Substitutions in a helical minibinder for a bacterial response regulator

A binding site that mixes exposed hydrocarbon with charged groups poses a chemical problem: a partner must cover the nonpolar surface without burying a charge unpaired. The target here, a DNA-binding response regulator from Pseudomonadota, presented such a site, and the binder was a 64-residue miniprotein. All structures and effects described came from computational prediction, not measurement, and real binding may differ.

Target sequence: MPIDAPCHLIQSSSGEAGEIVAKAKILVVEDDENILNLLSAYLESAGHEVVAHQDGYVGYKAALTDTFDICILDVMLPNKSGIEIAEAMRAQSTEIPILFLTALGAEANVLKGVDAGADDYVIKPFSPRELNVRIQAILRRSQMAMANRNDVLEVGSLRLDVEQPNCDVSGHSIQLTPYEHKILRRLVEQPRRILSRGQLITLLYGNDVAVGPKAIDVHVHNIRAKLGDEIGEMIETVRGFGYRFTPASDAGRRAS

Starting binder sequence: SLRELREEALRILERFQAAIRRIEEAERRGGGGFTSEEIEELIELAFELYFVIKKIKEEEEREQ

Co-folded model of the target and the binder:
């Protein structure tokens, strides 16, 4: 199977076409000049193009008028918060991935970021190497989605898009946050398997243990409320262990 | 504590010095200038140090 130019360095017969060294145009909005300069220098050394702003309003205008592959936003910014920027982007149907930077112990801001549609969070202090690894993972998923993999999961009245944070229940469109989408997708993809709160925390936040398991319970509560009784009852709380998706049949399999 | 944070800053500075010594030693063996990996390593250490210094400043302001 021939591999096009982006994968030509991956020799050979491995067949792993998803491993691409991505160069991206990244918006970084962070009011701490030193964090911004050091992070920008790291990302540029890693091969990315970085547009950097310290002010939330300037970052907001850039996010809405320019094209970026990913936006890295501090939650606490002067003049317009990172959450307000994300809300404005989603209101204009901008699907650019968003990665929030937040302070440890800012639980209320984490919950607001969840509602605003963040794709991932990184808690300060963070490693720029770890942040770049998360950026690469997000870009790889976005590139796979552009390869026109149109997977839809169907379970009863639920139609769940594998890549976009939206779904239908009985023909009614429902918007999910990216975190809600990640949880629901993982549950639907692995039916009848118990996913622990720790596994779900790792899915959403990485290996940072500063976020407690209550955040997962809030996400699941919101999912159940949005999806209604039929689908919500398929998400089973397994006390002491976590959550399990239990469809009436094998309806969690990929639709053909 | 403030004492623990200051000790952490000193440990990071020691790692910074060790990284510089390794880079200088590699240059003597015929390496030219800093490689991208070496620059990234130094930036990572600078990042770590900056976060610790921020915490020290915050603790000093709280204890005034």
């Amino acid at each position: 199977m021939p591999i096009d130019a982006p994968c030509h360095l991956i020799q050979s017969s491995s067949g792993e076409a998803g491993e691409i060294v991505a160069k991206a145009k990244i918006l970084v909005v962070e009011d701490d000049e030193n964090i911004l300069n050091l992070l920008s220098a790291y990302l540029e050394s890693a091969g990315h193009e970085v547009v950097a702003h310290q002010d939330g309003y300037v970052g907001y205008k850039a996010a809405l008028t320019d094209t970026f592959d990913i936006c890295i936003l501090d939650v606490m910014l002067p003049n317009k918060s990172g959450i307000e920027i994300a809300e404005a982007m989603r209101a204009q149907s901008t699907e650019i991935p968003i990665l929030f930077l937040t302070a440890l112990g800012a639980e209320a801001n984490v919950l607001k970021g969840v509602d605003a549609g963040a794709d991932d969070y990184v808690i300060k202090p963070f490693s720029p190497r770890e942040l770049n690894v998360r950026i690469q993972a997000i870009l790889r998923r976005s590139q796979m989605a552009m390869a026109n993999r149109n997977d839809v999961l169907e379970v009863g009245s639920l139609r769940l898009d594998v890549e976009q944070p939206n779904c239908d229940v009985s023909g009614h469109s429902i918007q999910l946050t990216p975190y809600e989408h990640k949880i629901l997708r993982r549950l639907v993809e692995q039916p009848r398997r118990i996913l622990s709160r720790g596994q779900l925390i790792t899915l959403l936040y990485g290996n940072d243990v500063a976020v407690g398991p209550k955040a997962i319970d809030v996400h699941v509560h919101n999912i159940r409320a949005k999806l209604g009784d039929e689908i919500g009852e398929m998400i089973e709380t397994v006390r002491g262990f976590g959550y399990r998706f239990t469809p009436a049949s094998d309806a969690g399999r990929r639709a053909s | 504590s403030l004492r623990e944070l200051r000790e952490e800053a000193l440990r990071i500075l020691e790692r910074f010095q060790a990284a510089i010594r390794r880079i200088e030693e590699a240059e003597r063996r015929g390496g030219g200038g800093f490689t991208s990996e070496e620059i990234e390593e130094l930036i990572e250490l600078a990042f770590e140090l900056y976060f610790v210094i921020k915490k020290i400043k915050e603790e000093e302001e709280r204890e005034q």

The binder's second helix lay across a target helix and nearby loops. Binder I43, A46, F47 and F51 covered a nonpolar patch that included target I35, L38, L39, F126 and P128. At one end, binder E40 and E44 met target Y42, and E44 formed a salt bridge with R129. At the other, binder Y50 and K54 engaged target D32. Each variant was compared with the parent sequence, the best design up to that point.

The variant E37Y+F47M+F51E was predicted to impair binding severely, and no reliable complex emerged. Binder E37 had made no lasting contact, but F47 had covered target I35, L38, L39, F126 and P128, while F51 had touched I35, P125 and F126. A carboxylate on that nonpolar surface could be costly, although no substitution was isolated.

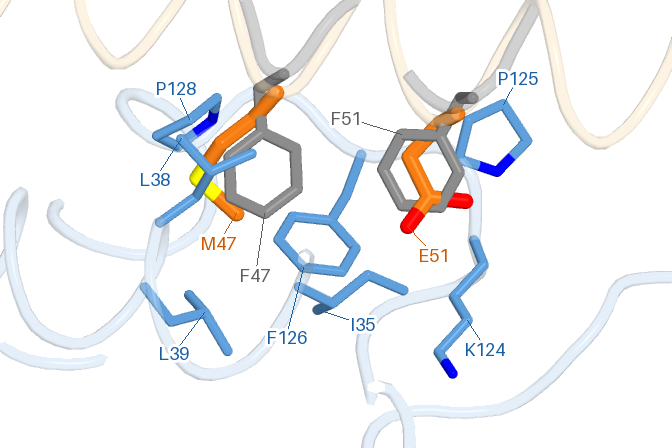
F47M and F51E near target I35, L38, L39, P125, F126 and P128, with old side chains gray, new ones orange and target residues blue. Throughout, dashed lines are the polar contacts of just the one model drawn; the text counts only contacts that most of the models share.

E37H+E40V+Y50G was computed to be highly unfavorable, leaving the binder's placement uncertain. Binder E40 had rested on target Y42, and Y50 had hydrogen-bonded to D32 and N34 while leaning on I35. Glycine offers none of the tyrosine's contacts and tends to destabilize helices, making it a plausible but unproven cause.

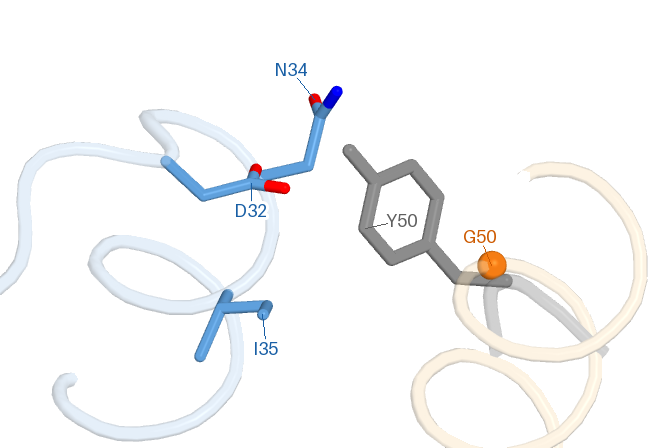
Y50G, overlaid on the parent pose, beside target D32, N34 and I35.

On its own, E37R was predicted to be harmless. Neither glutamate nor arginine engaged the target consistently, which probably explains why reversing the charge mattered so little. Binder E44 lost touch with target P128, and the starting sequence remained the parent.

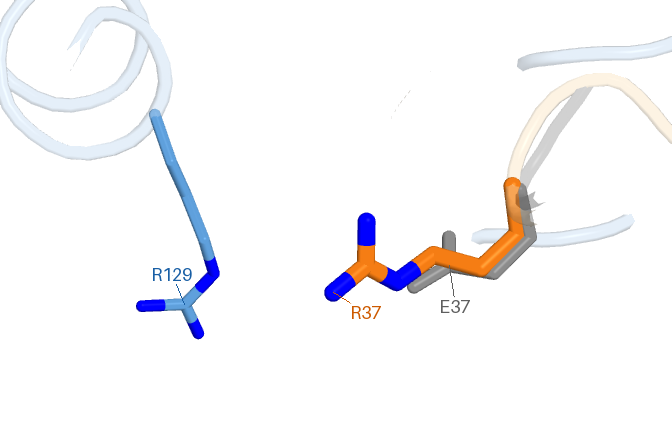
E37R with target R129, the old binder overlaid on the new pose.

E40M was predicted to improve binding and became the parent sequence. Where glutamate had reached only target Y42, methionine also lay against S45 and A46. Its flexible, nonpolar side chain seemed to suit this uncharged stretch of helix. Binder E44 gave up its hydrogen bond and packing with Y42, and in the new parent it hydrogen-bonded to target S127.

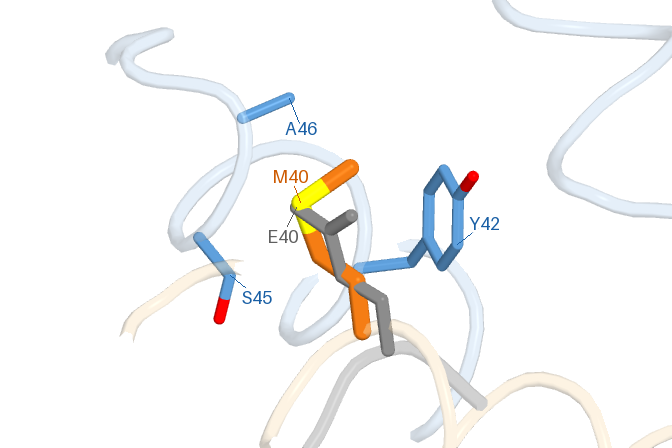
E40M beside target Y42, S45 and A46.

Shortening that glutamate with E44D was computed to be neutral, and the substitution was not kept. Aspartate lost the S127 hydrogen bond, the packing against target P128 and R129, and the R129 salt bridge, but it hydrogen-bonded to the R129 backbone. The new bond may have offset those losses.

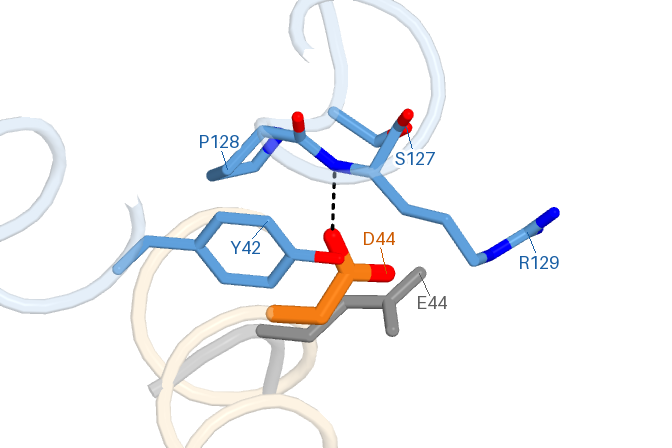
E44D near target Y42, S127, P128 and R129.

At the same position, E44M was predicted to be harmful. Methionine retained only packing against target R129. Since aspartate had been tolerated without the salt bridge, the likelier problem was the absence of any hydrogen bond to this edge of the site.

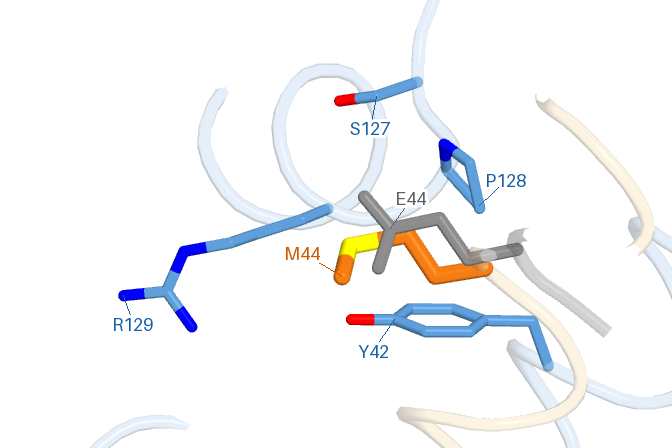
E44M near target Y42, S127, P128 and R129.

M40K was computed to be unfavorable. Lysine reached the same target residues as methionine, Y42, S45 and A46, and binder E44 regained its Y42 contacts, while binder A46 lost touch with target L38. With both glutamate and lysine faring worse than methionine, position 40 appeared to disfavor charge of either sign.

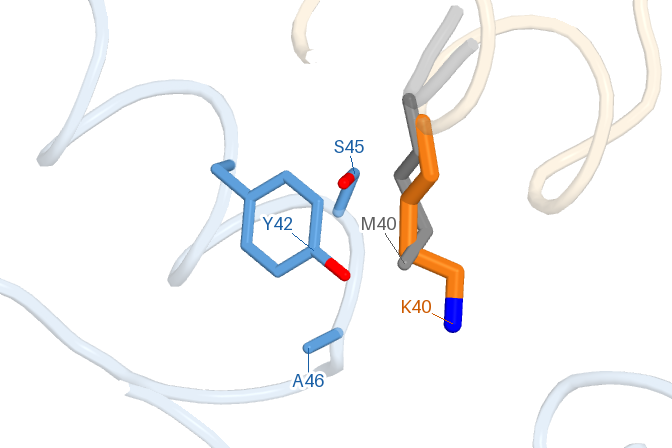
M40K beside target Y42, S45 and A46.

For M40F+I43L+Y50Q, the predicted effect was very harmful, with no dependable binding arrangement. The variant put a rigid ring where methionine had fitted along target Y42, reshaped the side chain facing L38, A41 and Y42, and removed the tyrosine next to D32, N34 and I35. Their separate effects could not be distinguished.

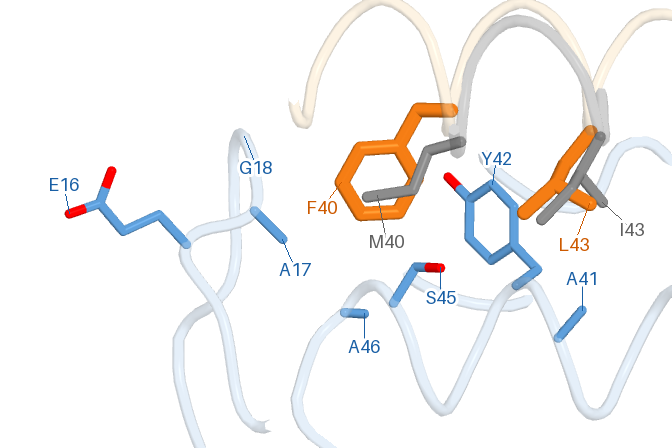
M40F and I43L with target A41, Y42, S45, A46 and residues E16 to G18.

E44Q+F47M+F51S was predicted to impair binding greatly, and the binder could not be placed with confidence. Glutamine removed the charge paired with target R129, methionine replaced the central ring, and serine left little to cover I35 and P125. Any of these might have contributed.

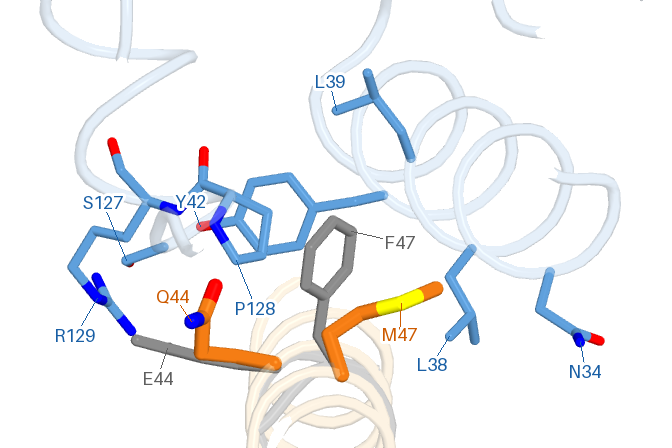
F47M and E44Q, overlaid on the parent pose, near target L38, L39, Y42, P128 and R129.

The single substitution F47N was computed to be strongly unfavorable and yielded no credible complex. Phenylalanine had bridged target I35, L38 and L39 on the helix and F126 and P128 opposite. A short, polar amide would probably leave this surface poorly covered and find few hydrogen-bond partners there.

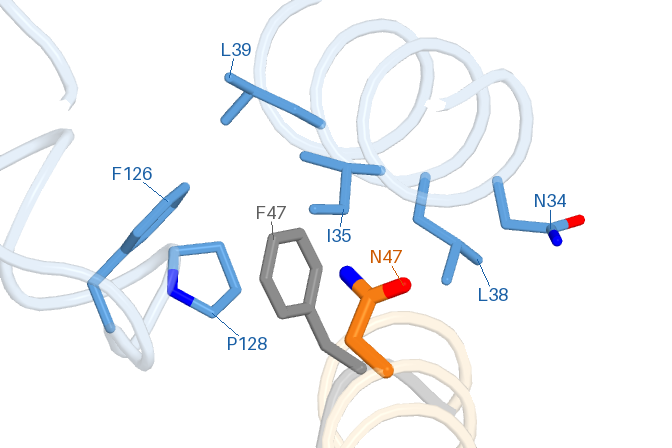
F47N, overlaid on the parent pose, among target I35, L38, L39, F126 and P128.

I43M was predicted to impair binding. Methionine kept isoleucine's contacts with target A41 and Y42 but lost L38. Both residues are nonpolar, so shape may have mattered, with a branched side chain fitting better than a long, flexible one.

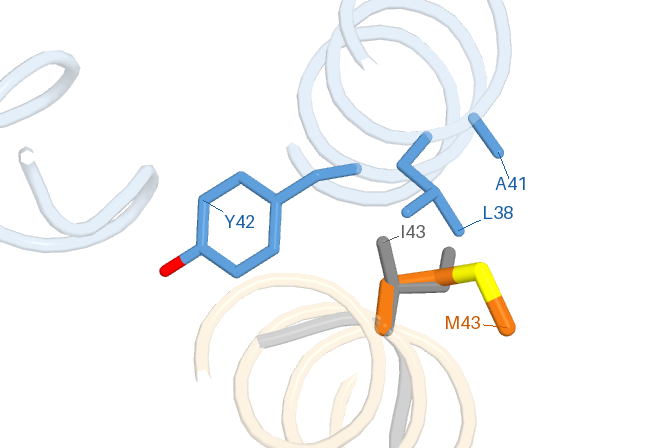
I43M near target L38, A41 and Y42, the old binder overlaid on the new pose.

S36D+E44R+Y50P was predicted to be extremely harmful, leaving no well-defined complex. Binder S36 had only grazed target S45. Arginine at 44 risked repelling target R129, while proline at 50 removed the hydrogen bond to D32 and could have kinked the binding helix. Neither explanation was tested separately.

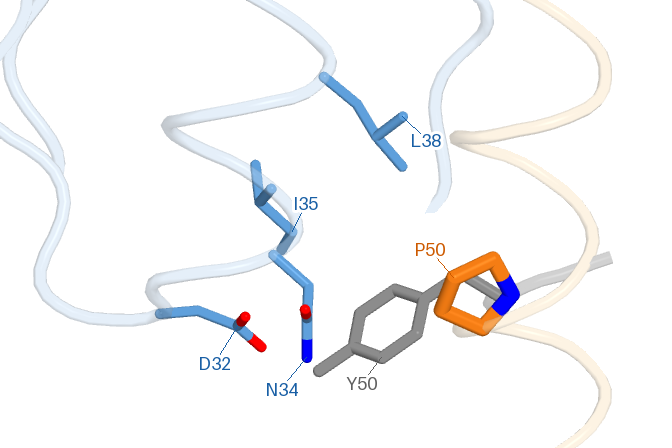
Y50P, overlaid on the parent pose, near target D32, N34, I35 and L38.

F47M alone was computed to be favorable and joined E40M in the parent sequence. Methionine held on to target L38, L39, F126 and P128, though not I35, and binder Y50 gained a hydrogen bond to target N34. The position evidently needed nonpolar bulk but not a ring, and flexibility may have eased the fit. This cast suspicion on the other substitutions in the earlier F47M variants, both of which had also replaced F51.

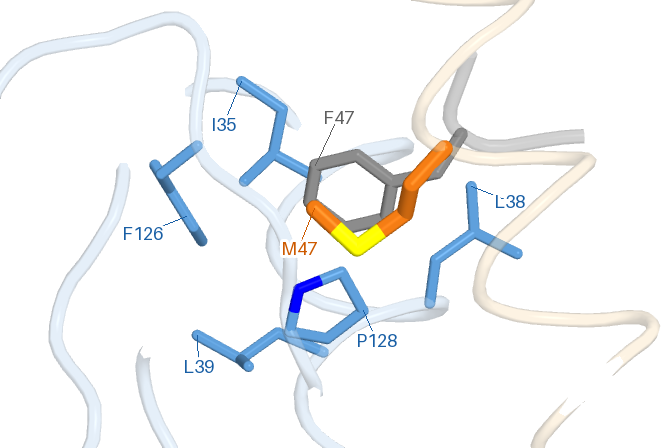
F47M among target I35, L38, L39, F126 and P128.

E58A was predicted to be harmless but brought no gain, so it was left out. Neither side chain maintained contact with the target, consistent with a position outside the interface.

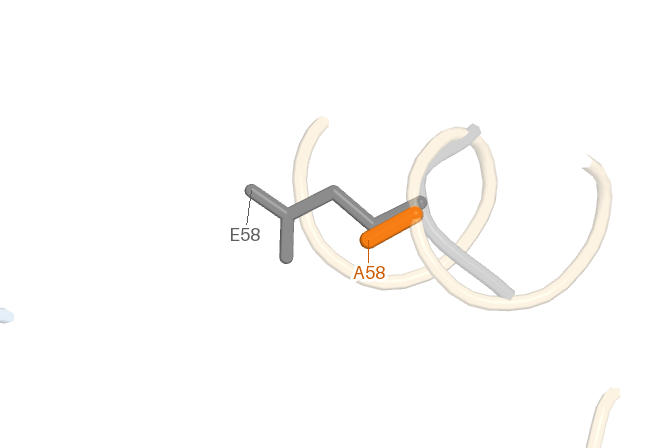
E58A, the old binder overlaid on the new pose, with no target residue near enough to draw.

F34P+I43L+E44D was predicted to improve binding and was carried forward. Binder position 34, in a loop, stayed clear of the target before and after. Leucine at 43 kept target A41 and Y42 but lost L38, aspartate at 44 again traded the salt bridge for a hydrogen bond to the R129 backbone, and binder M47 now reached target I35. Losing L38 was therefore unlikely to be the whole explanation for I43M. The contacts did not clearly account for the gain, and no single substitution could be credited.

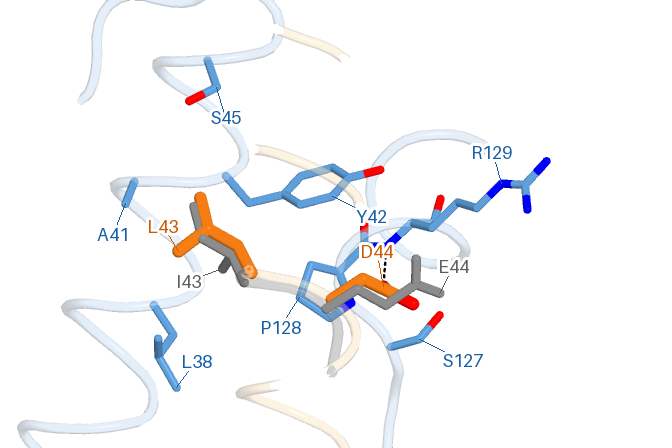
I43L and E44D near target L38, A41, Y42, S127, P128 and R129.

The best design overall carried F34P+E40M+I43L+E44D+F47M. It had a confidently modelled interface and was predicted to bind far better than the starting sequence.

Final binder sequence: SLRELREEALRILERFQAAIRRIEEAERRGGGGPTSEEIMELLDLAMELYFVIKKIKEEEEREQ

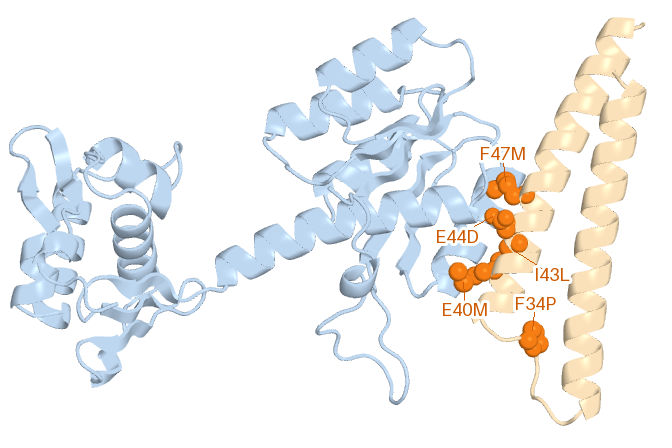
The final complex, with the target pale blue, the binder pale orange and side chains that differ from the start shown as orange spheres.

For this target, the predictions favored a helix with a nonpolar center and hydrogen-bonding edges. That meant methionine at binder position 40 against target Y42, S45 and A46, a branched nonpolar residue at 43, and a large nonpolar residue at 47, where methionine did best. Position 44 favored an acidic side chain able to hydrogen-bond near target R129. Binder Y50 and F51 appeared worth keeping, although they were only replaced in combinations. Binder A46 against target L38 and the salt bridge from K54 to target D32 persisted untested. The predictions argued against charge at 40, methionine at 43 or 44 and a small polar residue at 47, while the single substitutions at 37 and 58 offered little.